A phenylalanine sits in a loop of dUTP diphosphatase, close to a set of strands rich in valine and isoleucine. This enzyme, which hydrolyses dUTP, was the target for a helical minibinder of 63 residues.

Target sequence: MATALEALLVYRLGEQGRLPEQLGTSGIYTLFSPIDFVVPPNGAAIIYLQIRIAIPDAYVGQLGSLREQVRDGVFVGAEYLDSSVTSELKVLLFNHSPYFYQGNAGDAVARLKLTRVFYPSVQEATIV

Starting binder: EMTYEEALAFVRKVFKEYPDKFRTLKESLEIALKSGLSKEILFEYVKILEKAVEKYLKELENQ

Predicted starting complex, target first:
Amino acid sequence: MATALEALLVYRLGEQGRLPEQLGTSGIYTLFSPIDFVVPPNGAAIIYLQIRIAIPDAYVGQLGSLREQVRDGVFVGAEYLDSSVTSELKVLLFNHSPYFYQGNAGDAVARLKLTRVFYPSVQEATIV
Amino acid sequence: EMTYEEALAFVRKVFKEYPDKFRTLKESLEIALKSGLSKEILFEYVKILEKAVEKYLKELENQ
């Protein structure tokens, strides 16, 4: 039986794990922290989201920064996710400010962008 | 008044006593230590960790 599954499957690994929130019908999803956290001045923190996301075959996920965090000097470490990733999703935050960054449980901490990937073979074209 | 070494000992003791409760704080401190951790920042970690432990203990008392 063939199943055409077009859903983003998300597994909650802890009670505070939160499902990503899709922006409209786009391939952009907001990711949320399950915990309160801090990122020290000129430092970093790893936020474990208590979820696992099953990226579909032929798609790649890119983690990205939130505009509001960037205004405070906080950036997400770039990461690509594909269908081979089966571990707990985590977000690395860097703080390029002289102040502690305070986050709360339920706050958005990153976005995920899904993009369909096509890797065509190389072929020489003919000029006519 | 707490010294730098006394602050490190406190933080390490808390992480040993509660190995699964403060994973993000623990890893953030470990990252900072590799980069060179100022006394000022370390003392802020102590204050934050003390509040987190106090909150956790109060939650246990209410069960």
């Amino acid at each position: 039986m063939a199943t055409a599954l077009e859903a983003l499957l998300v597994y909650r690994l802890g009670e505070q794990g939160r499902l990503p929130e899709q922006l409209g019908t786009s391939g952009i999803y907001t990711l949320f922290s399950p915990i309160d956290f801090v990122v020290p001045p000129n430092g970093a923190a790893i936020i474990y989201l208590q979820i696992r996301i099953a990226i579909p075959d032929a798609y790649v996920g890119q983690l990205g920064s939130l505009r509001e965090q960037v205004r405070d000097g906080v950036f997400v470490g770039a990461e690509y996710l594909d269908s081979s990733v089966t571990s707990e999703l985590k977000v690395l935050l860097f703080n390029h400010s002289p102040y502690f960054y305070q986050g709360n449980a339920g706050d958005a901490v990153a976005r995920l962008k899904l993009t369909r990937v096509f890797y065509p073979s190389v072929q020489e074209a003919t000029i006519v | 008044e707490m010294t730098y070494e006394e602050a490190l000992a406190f933080v390490r003791k808390v992480f040993k006593e509660y190995p699964d409760k403060f994973r993000t704080l623990k890893e953030s401190l470990e990252i900072a230590l590799k980069s060179g951790l100022s006394k000022e920042i370390l003392f802020e970690y102590v204050k934050i960790l003390e509040k987190a432990v106090e909150k956790y203990l109060k939650e246990l008392e209410n069960q």

All structures and outcomes here came from computation, not experiment. Each trial was made on the best design so far, the reference, and judged against it. The starting design was the first reference, and it could not be placed on the target with confidence.

The first trial combined Ser28Trp in the binder's second helix with Ile41Leu in its third, where neither original residue had a known partner. The pair seemed to leave predicted affinity lower. No reliable pose emerged, so neither the bulky indole nor the rebranched aliphatic side chain could be singled out.

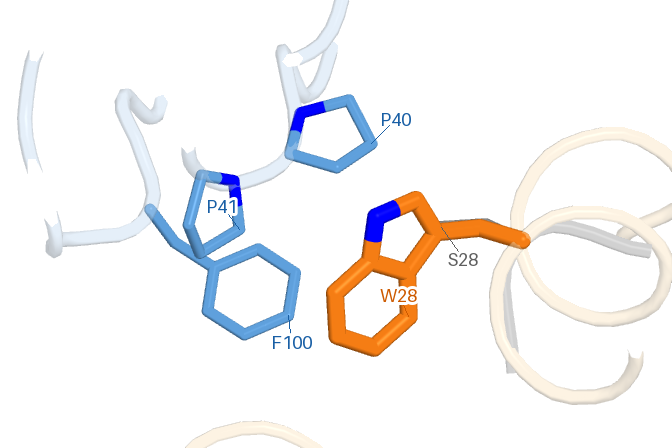
Ser28Trp near target Pro40, Pro41 and Phe100, with the old binder laid onto the new pose, the old side chain gray, the new one orange and target residues blue. Only one of the repeated predictions is pictured each time, with dashes for its possible hydrogen bonds; the text follows the consensus of the predictions, so the two can differ.

Leu25Ile moved the branch point of a second-helix side chain that had no assignable contacts. Predicted binding was worse than that of the reference. The placement stayed uncertain, though a β-branched residue may simply have suited the helix less well.

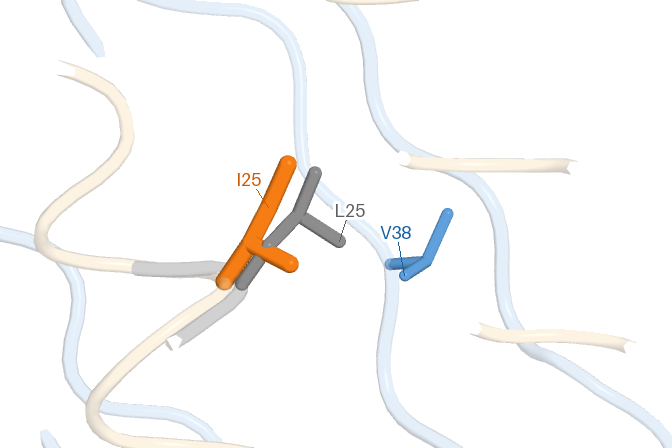
Leu25Ile with target Val38.

Tyr45Lys + Lys55Tyr exchanged a ring and a positive charge along the third helix, at positions with no established partners. The result was weaker computed binding. With the pose still unresolved, there were no contacts to explain it.

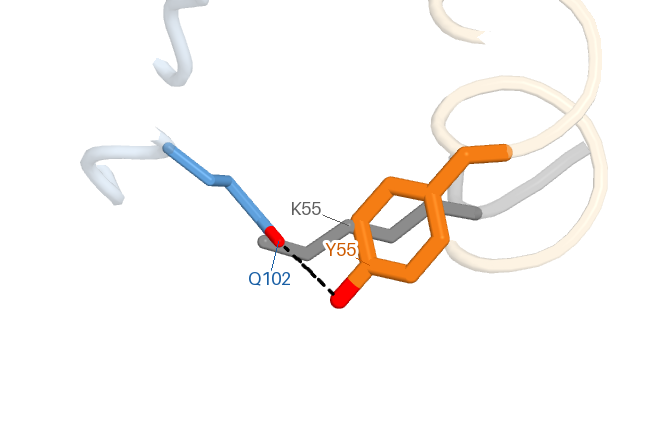
Lys55Tyr near target Gln102, with the old binder laid onto the new pose.

Arg23His shortened a second-helix residue, also without defined contacts, and removed most of its charge. In the model, binding worsened. The variant found no dependable position on the target, and the cause remained open.

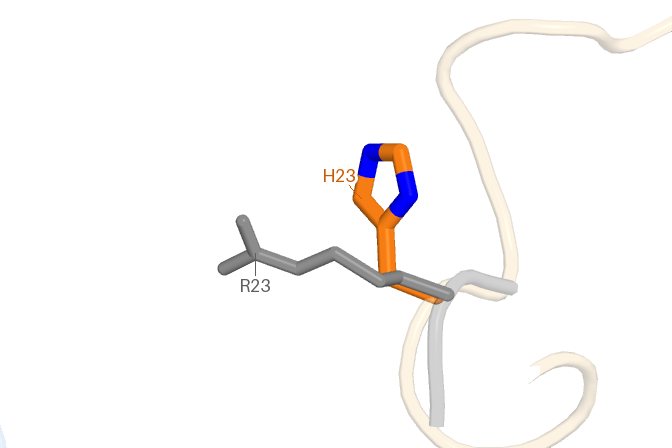
Arg23His, with the old binder laid onto the new pose and no target residue close enough to draw.

Ile31Val + Lys55Asn trimmed a hydrophobic side chain on the second helix and neutralized a charge on the third, neither with a known partner. Affinity was predicted to fall. Again the binder could not be placed, and the two effects were inseparable.

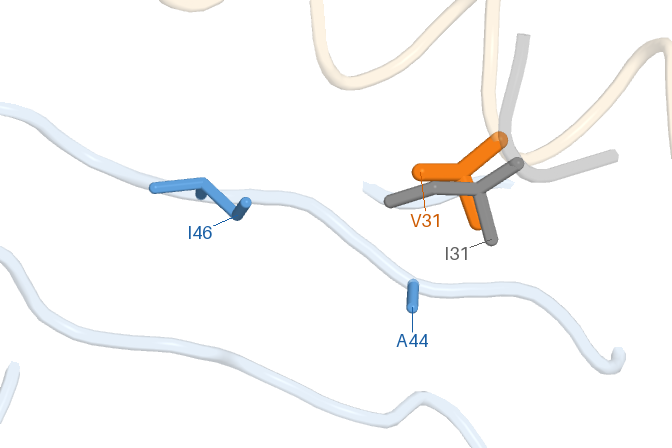
Ile31Val with target Ala44 and Ile46.

Glu27Leu made an acidic second-helix position hydrophobic, where the glutamate had no identifiable contact. Modelled binding was poorer than the reference's. The added nonpolar surface brought no settled pose, and the starting design remained the reference.

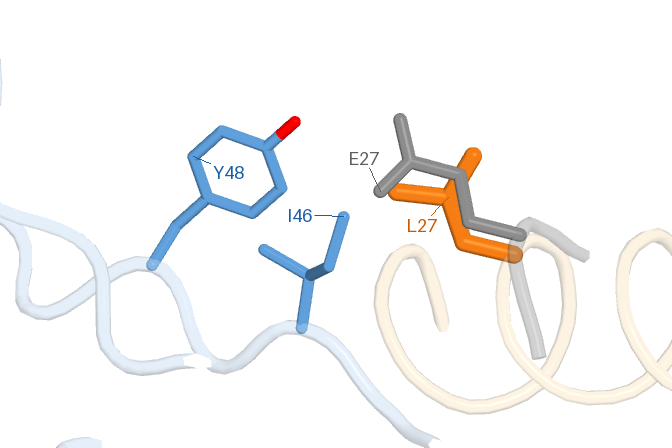
Glu27Leu with target Ile46 and Tyr48.

Ile41Asn + Tyr45Phe altered two residues a turn apart on the third helix, both without defined partners. Together they produced tighter predicted binding and became part of the reference. A credible pose now appeared, with binder Asn41 against target Pro41 and Phe100, and binder Phe45 also against Phe100. Losing the tyrosine hydroxyl may have eased burial beside that ring, while a small amide may have suited the loop edge, but neither mutation was tested alone.

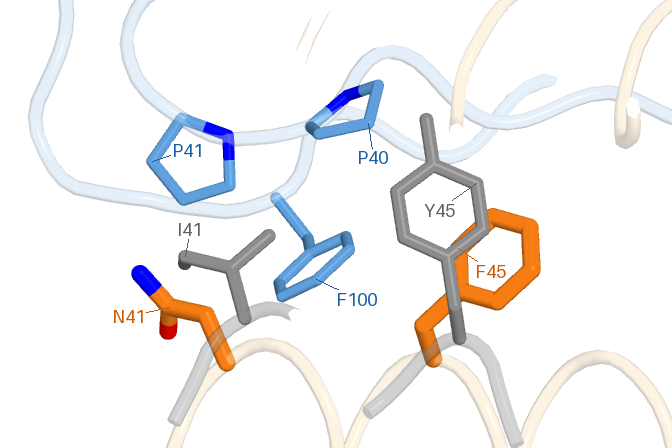
Ile41Asn + Tyr45Phe with target Pro40, Pro41 and Phe100.

Glu44Lys reversed the charge of a third-helix residue that lay against target Phe100. Computed binding improved, and the mutation was carried forward. The lysine touched the same ring, so the contacts alone did not explain the gain. A long aliphatic stem ending in a cation plausibly suited an aromatic neighbor better than a carboxylate did.

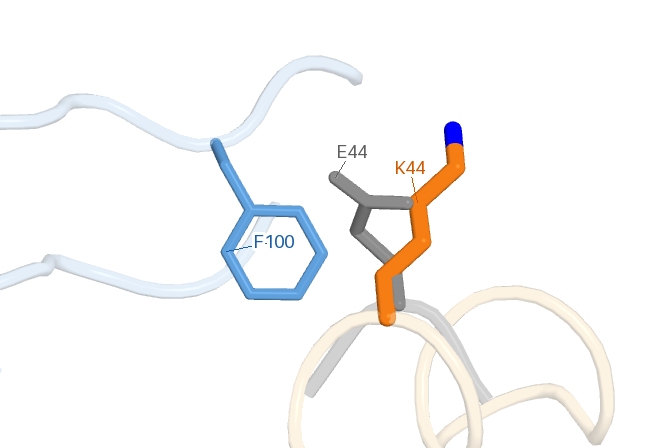
Glu44Lys with target Phe100.

Leu25Ile + Lys55Glu came next. In the reference, binder Leu25 only grazed target Val38, while binder Lys55 formed a salt bridge with target Asp36. The pair appeared to leave predicted affinity far lower, and the pose became unreliable. Setting a carboxylate opposite the aspartate probably turned attraction into repulsion, although Leu25Ile had been unfavorable by itself earlier and may have contributed.

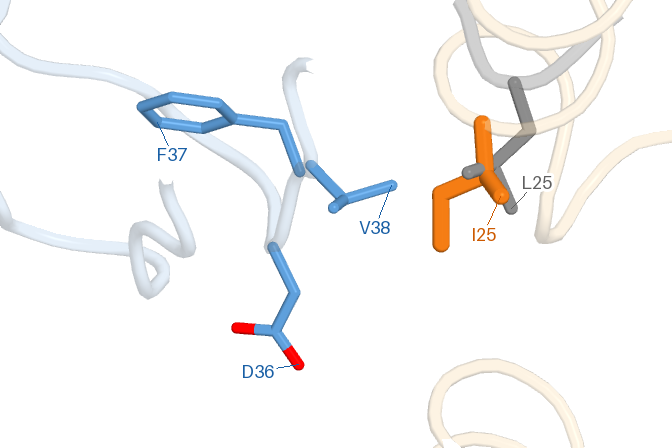
Leu25Ile with target Asp36, Phe37 and Val38.

Phe45Leu + Ile48Arg changed the middle of the third helix, where Phe45 met target Phe100 and Ile48 met both Val38 and Phe100. Predicted binding was much worse than that of the reference, with no trustworthy placement left. Removing a ring and pushing a charge into a hydrophobic contact could each have done the damage.

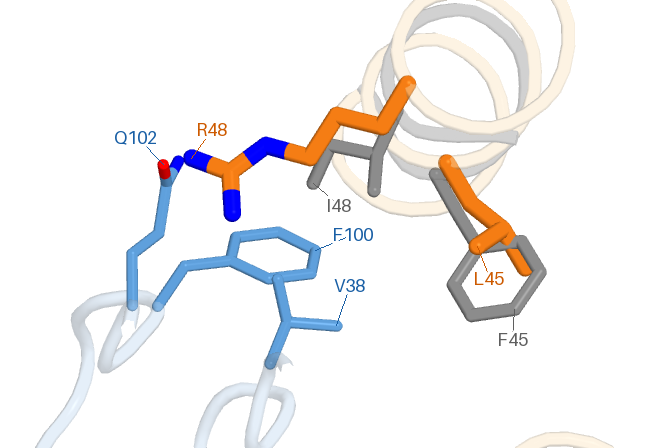
Phe45Leu + Ile48Arg near target Val38, Phe100 and Gln102, with the variant laid onto the earlier design's pose.

Ala32Gln lengthened a second-helix residue whose methyl group rested on target Pro40. It gave much weaker modelled binding, and the binder lost its defined position. Most likely the approach to the proline was too close for a long polar side chain.

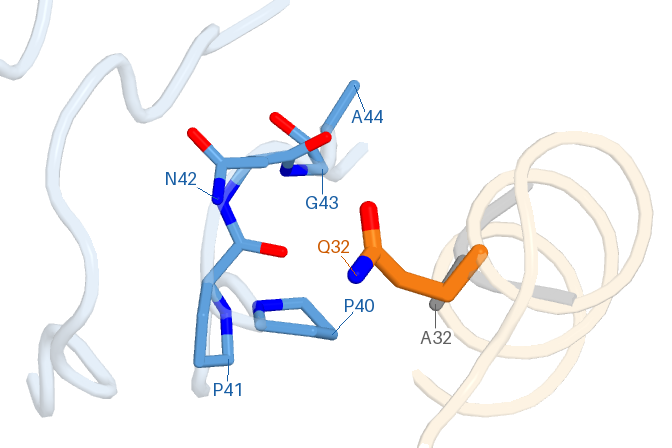
Ala32Gln near the target segment from Pro40 to Ala44, with the variant laid onto the earlier design's pose.

Ser28Ala removed a hydroxyl from a binder residue that touched target Pro40 and hydrogen-bonded to the backbone of target Ala44. Binding worsened sharply in the prediction, and the pose was no longer secure. Alanine could hardly have caused crowding, so the lost hydrogen bond was the likely reason in this arrangement.

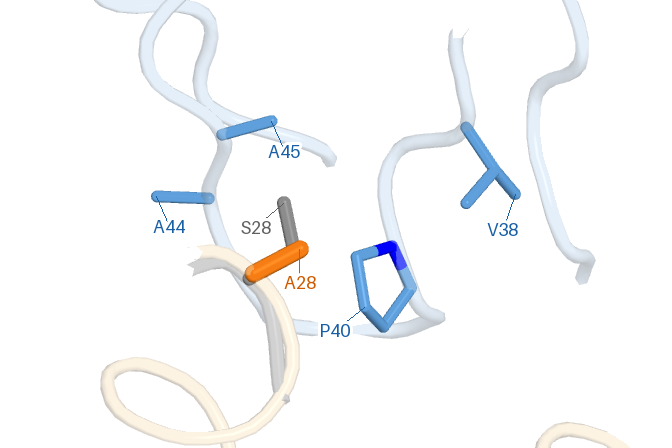
Ser28Ala with target Val38, Pro40, Ala44 and Ala45.

Asn41Phe put an aromatic ring where the binder's asparagine had nestled against target Pro41 and Phe100. This seemed to leave computed affinity far lower, with no convincing pose. The loop edge perhaps favored something compact and polar, which would also fit the unplaced designs that carried isoleucine or leucine here.

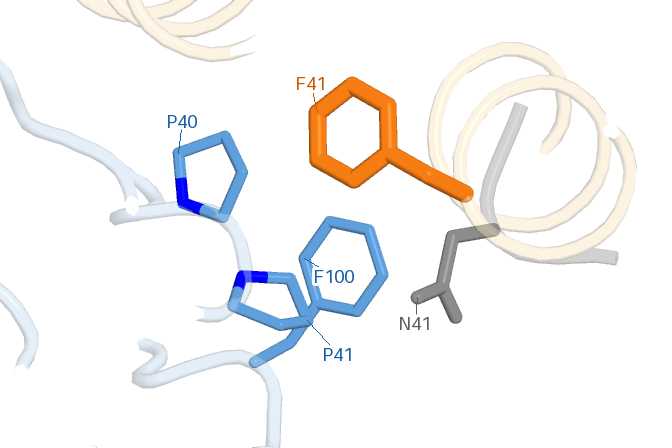
Asn41Phe near target Pro40, Pro41 and Phe100, with the variant laid onto the earlier design's pose.

Ala52Phe enlarged a third-helix residue that had made no consistent contact with the target. Predicted binding was far better than that of the reference, and this variant took its place. The new ring lay across target Asp36, Phe37 and Val38, probably covering surface that alanine could not reach.

The binder also shifted. Its Lys21 gained a hydrogen bond to target Gln16, and its Thr24 came against target Ile47, trading a hydrogen bond to the backbone of Ile46 for one to the backbone of Tyr48. Binder Ser28 gave up both target Pro40 and its bond to Ala44. Some of the gain may therefore have come from reseating the second helix.

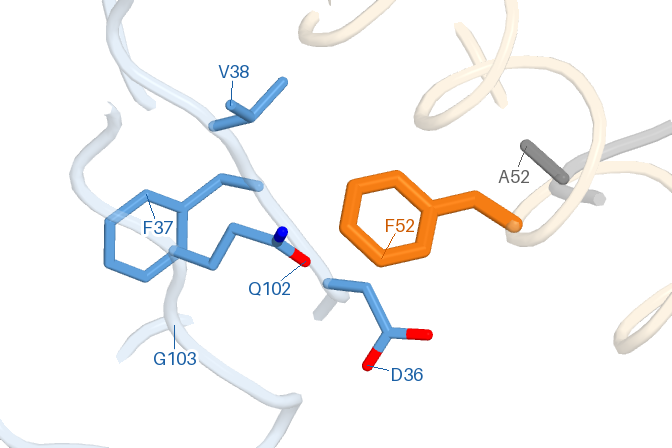
Ala52Phe with target Asp36, Phe37, Val38, Gln102 and Gly103.

Ser28Asn + Phe52Lys changed both that serine, now only brushing target Val38 and Ala45, and the ring lying over target residues 36 to 38. The outcome was much weaker predicted binding and an uncertain pose. Replacing the broad nonpolar ring with a flexible cation was the obvious suspect, but the larger residue at binder position 28 could not be excused.

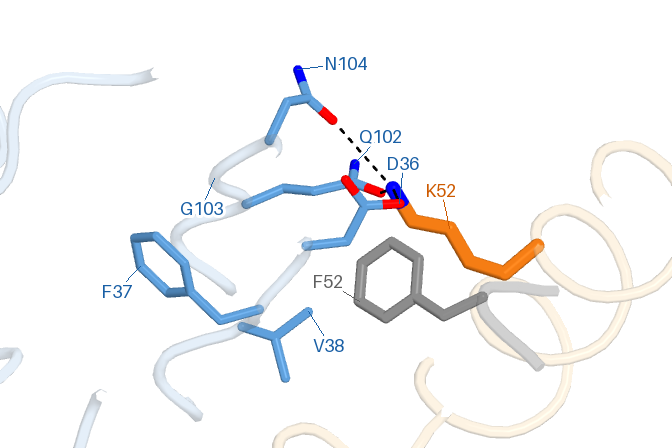
Phe52Lys with target Asp36, Phe37, Val38, Gln102, Gly103 and Asn104.

Tyr56Phe took the hydroxyl off a third-helix residue that had no persistent target contact. Modelled binding worsened, and the mutation was dropped. The phenylalanine made no lasting contact either, so the interface offered no explanation.

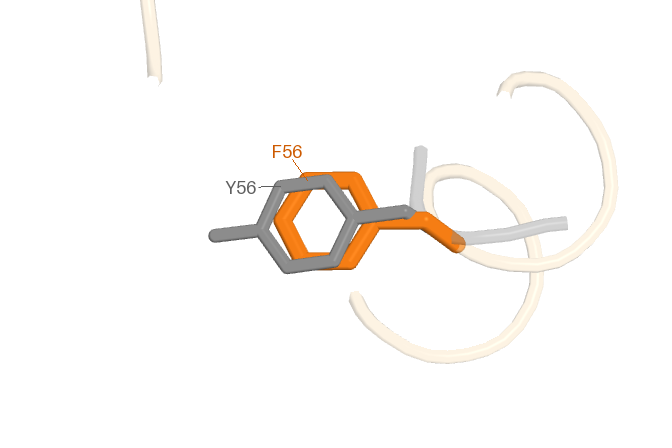
Tyr56Phe, with no target residue close enough to draw.

The best design overall thus carried Ile41Asn + Glu44Lys + Tyr45Phe + Ala52Phe, all on the third helix. It was predicted to bind far better than the start, through a confidently modelled interface.

Final binder: EMTYEEALAFVRKVFKEYPDKFRTLKESLEIALKSGLSKENLFKFVKILEKFVEKYLKELENQ

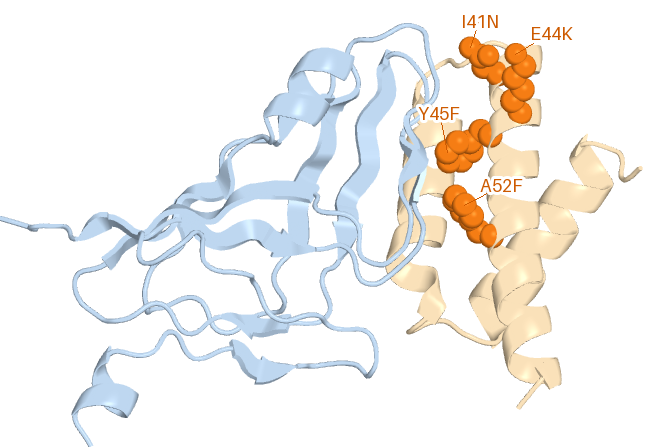
The whole final complex, with the target pale blue, the binder pale orange and the side chains that differ from the start as orange spheres.

What the predictions favored was a largely hydrophobic helical face running from target Phe100 across Val38, with polar residues at its ends. Binder Asn41, Lys44, Phe45 and Ile48 gathered around Phe100. Phe45 also reached target Val38 and Pro40, Ile48 reached Val38 and Gln102, and Phe52 extended the cover to Asp36 and Phe37. The preferred pattern on the binder was a small polar residue at 41, lysine over glutamate at 44, aromatic rings at 45 and 52, an aliphatic side chain at 48, and a cation at 55 to pair with target Asp36.

The second helix supplied the rest. Binder Lys21 hydrogen-bonded to target Gln16, Arg23 formed a salt bridge with Glu88, and both Arg23 and Glu27 leaned on Tyr48. Binder Thr24 held the backbone of that tyrosine and touched target Ile35 and Ile47, while binder Leu25, Ile31 and the loop residue Leu37 covered target Ile35, Ile46 and Pro40, respectively. These contacts were seen in the model, but their individual worth was not established.

The predictions argued against bulk at binder positions 32 and 41, and against replacing Ser28, although the clean evidence for 28, 32 and 41 came before the pose shifted. From combined mutations, they more tentatively disfavored an acid facing target Asp36 and any charge in place of the hydrophobic side chains at binder positions 45, 48 and 52.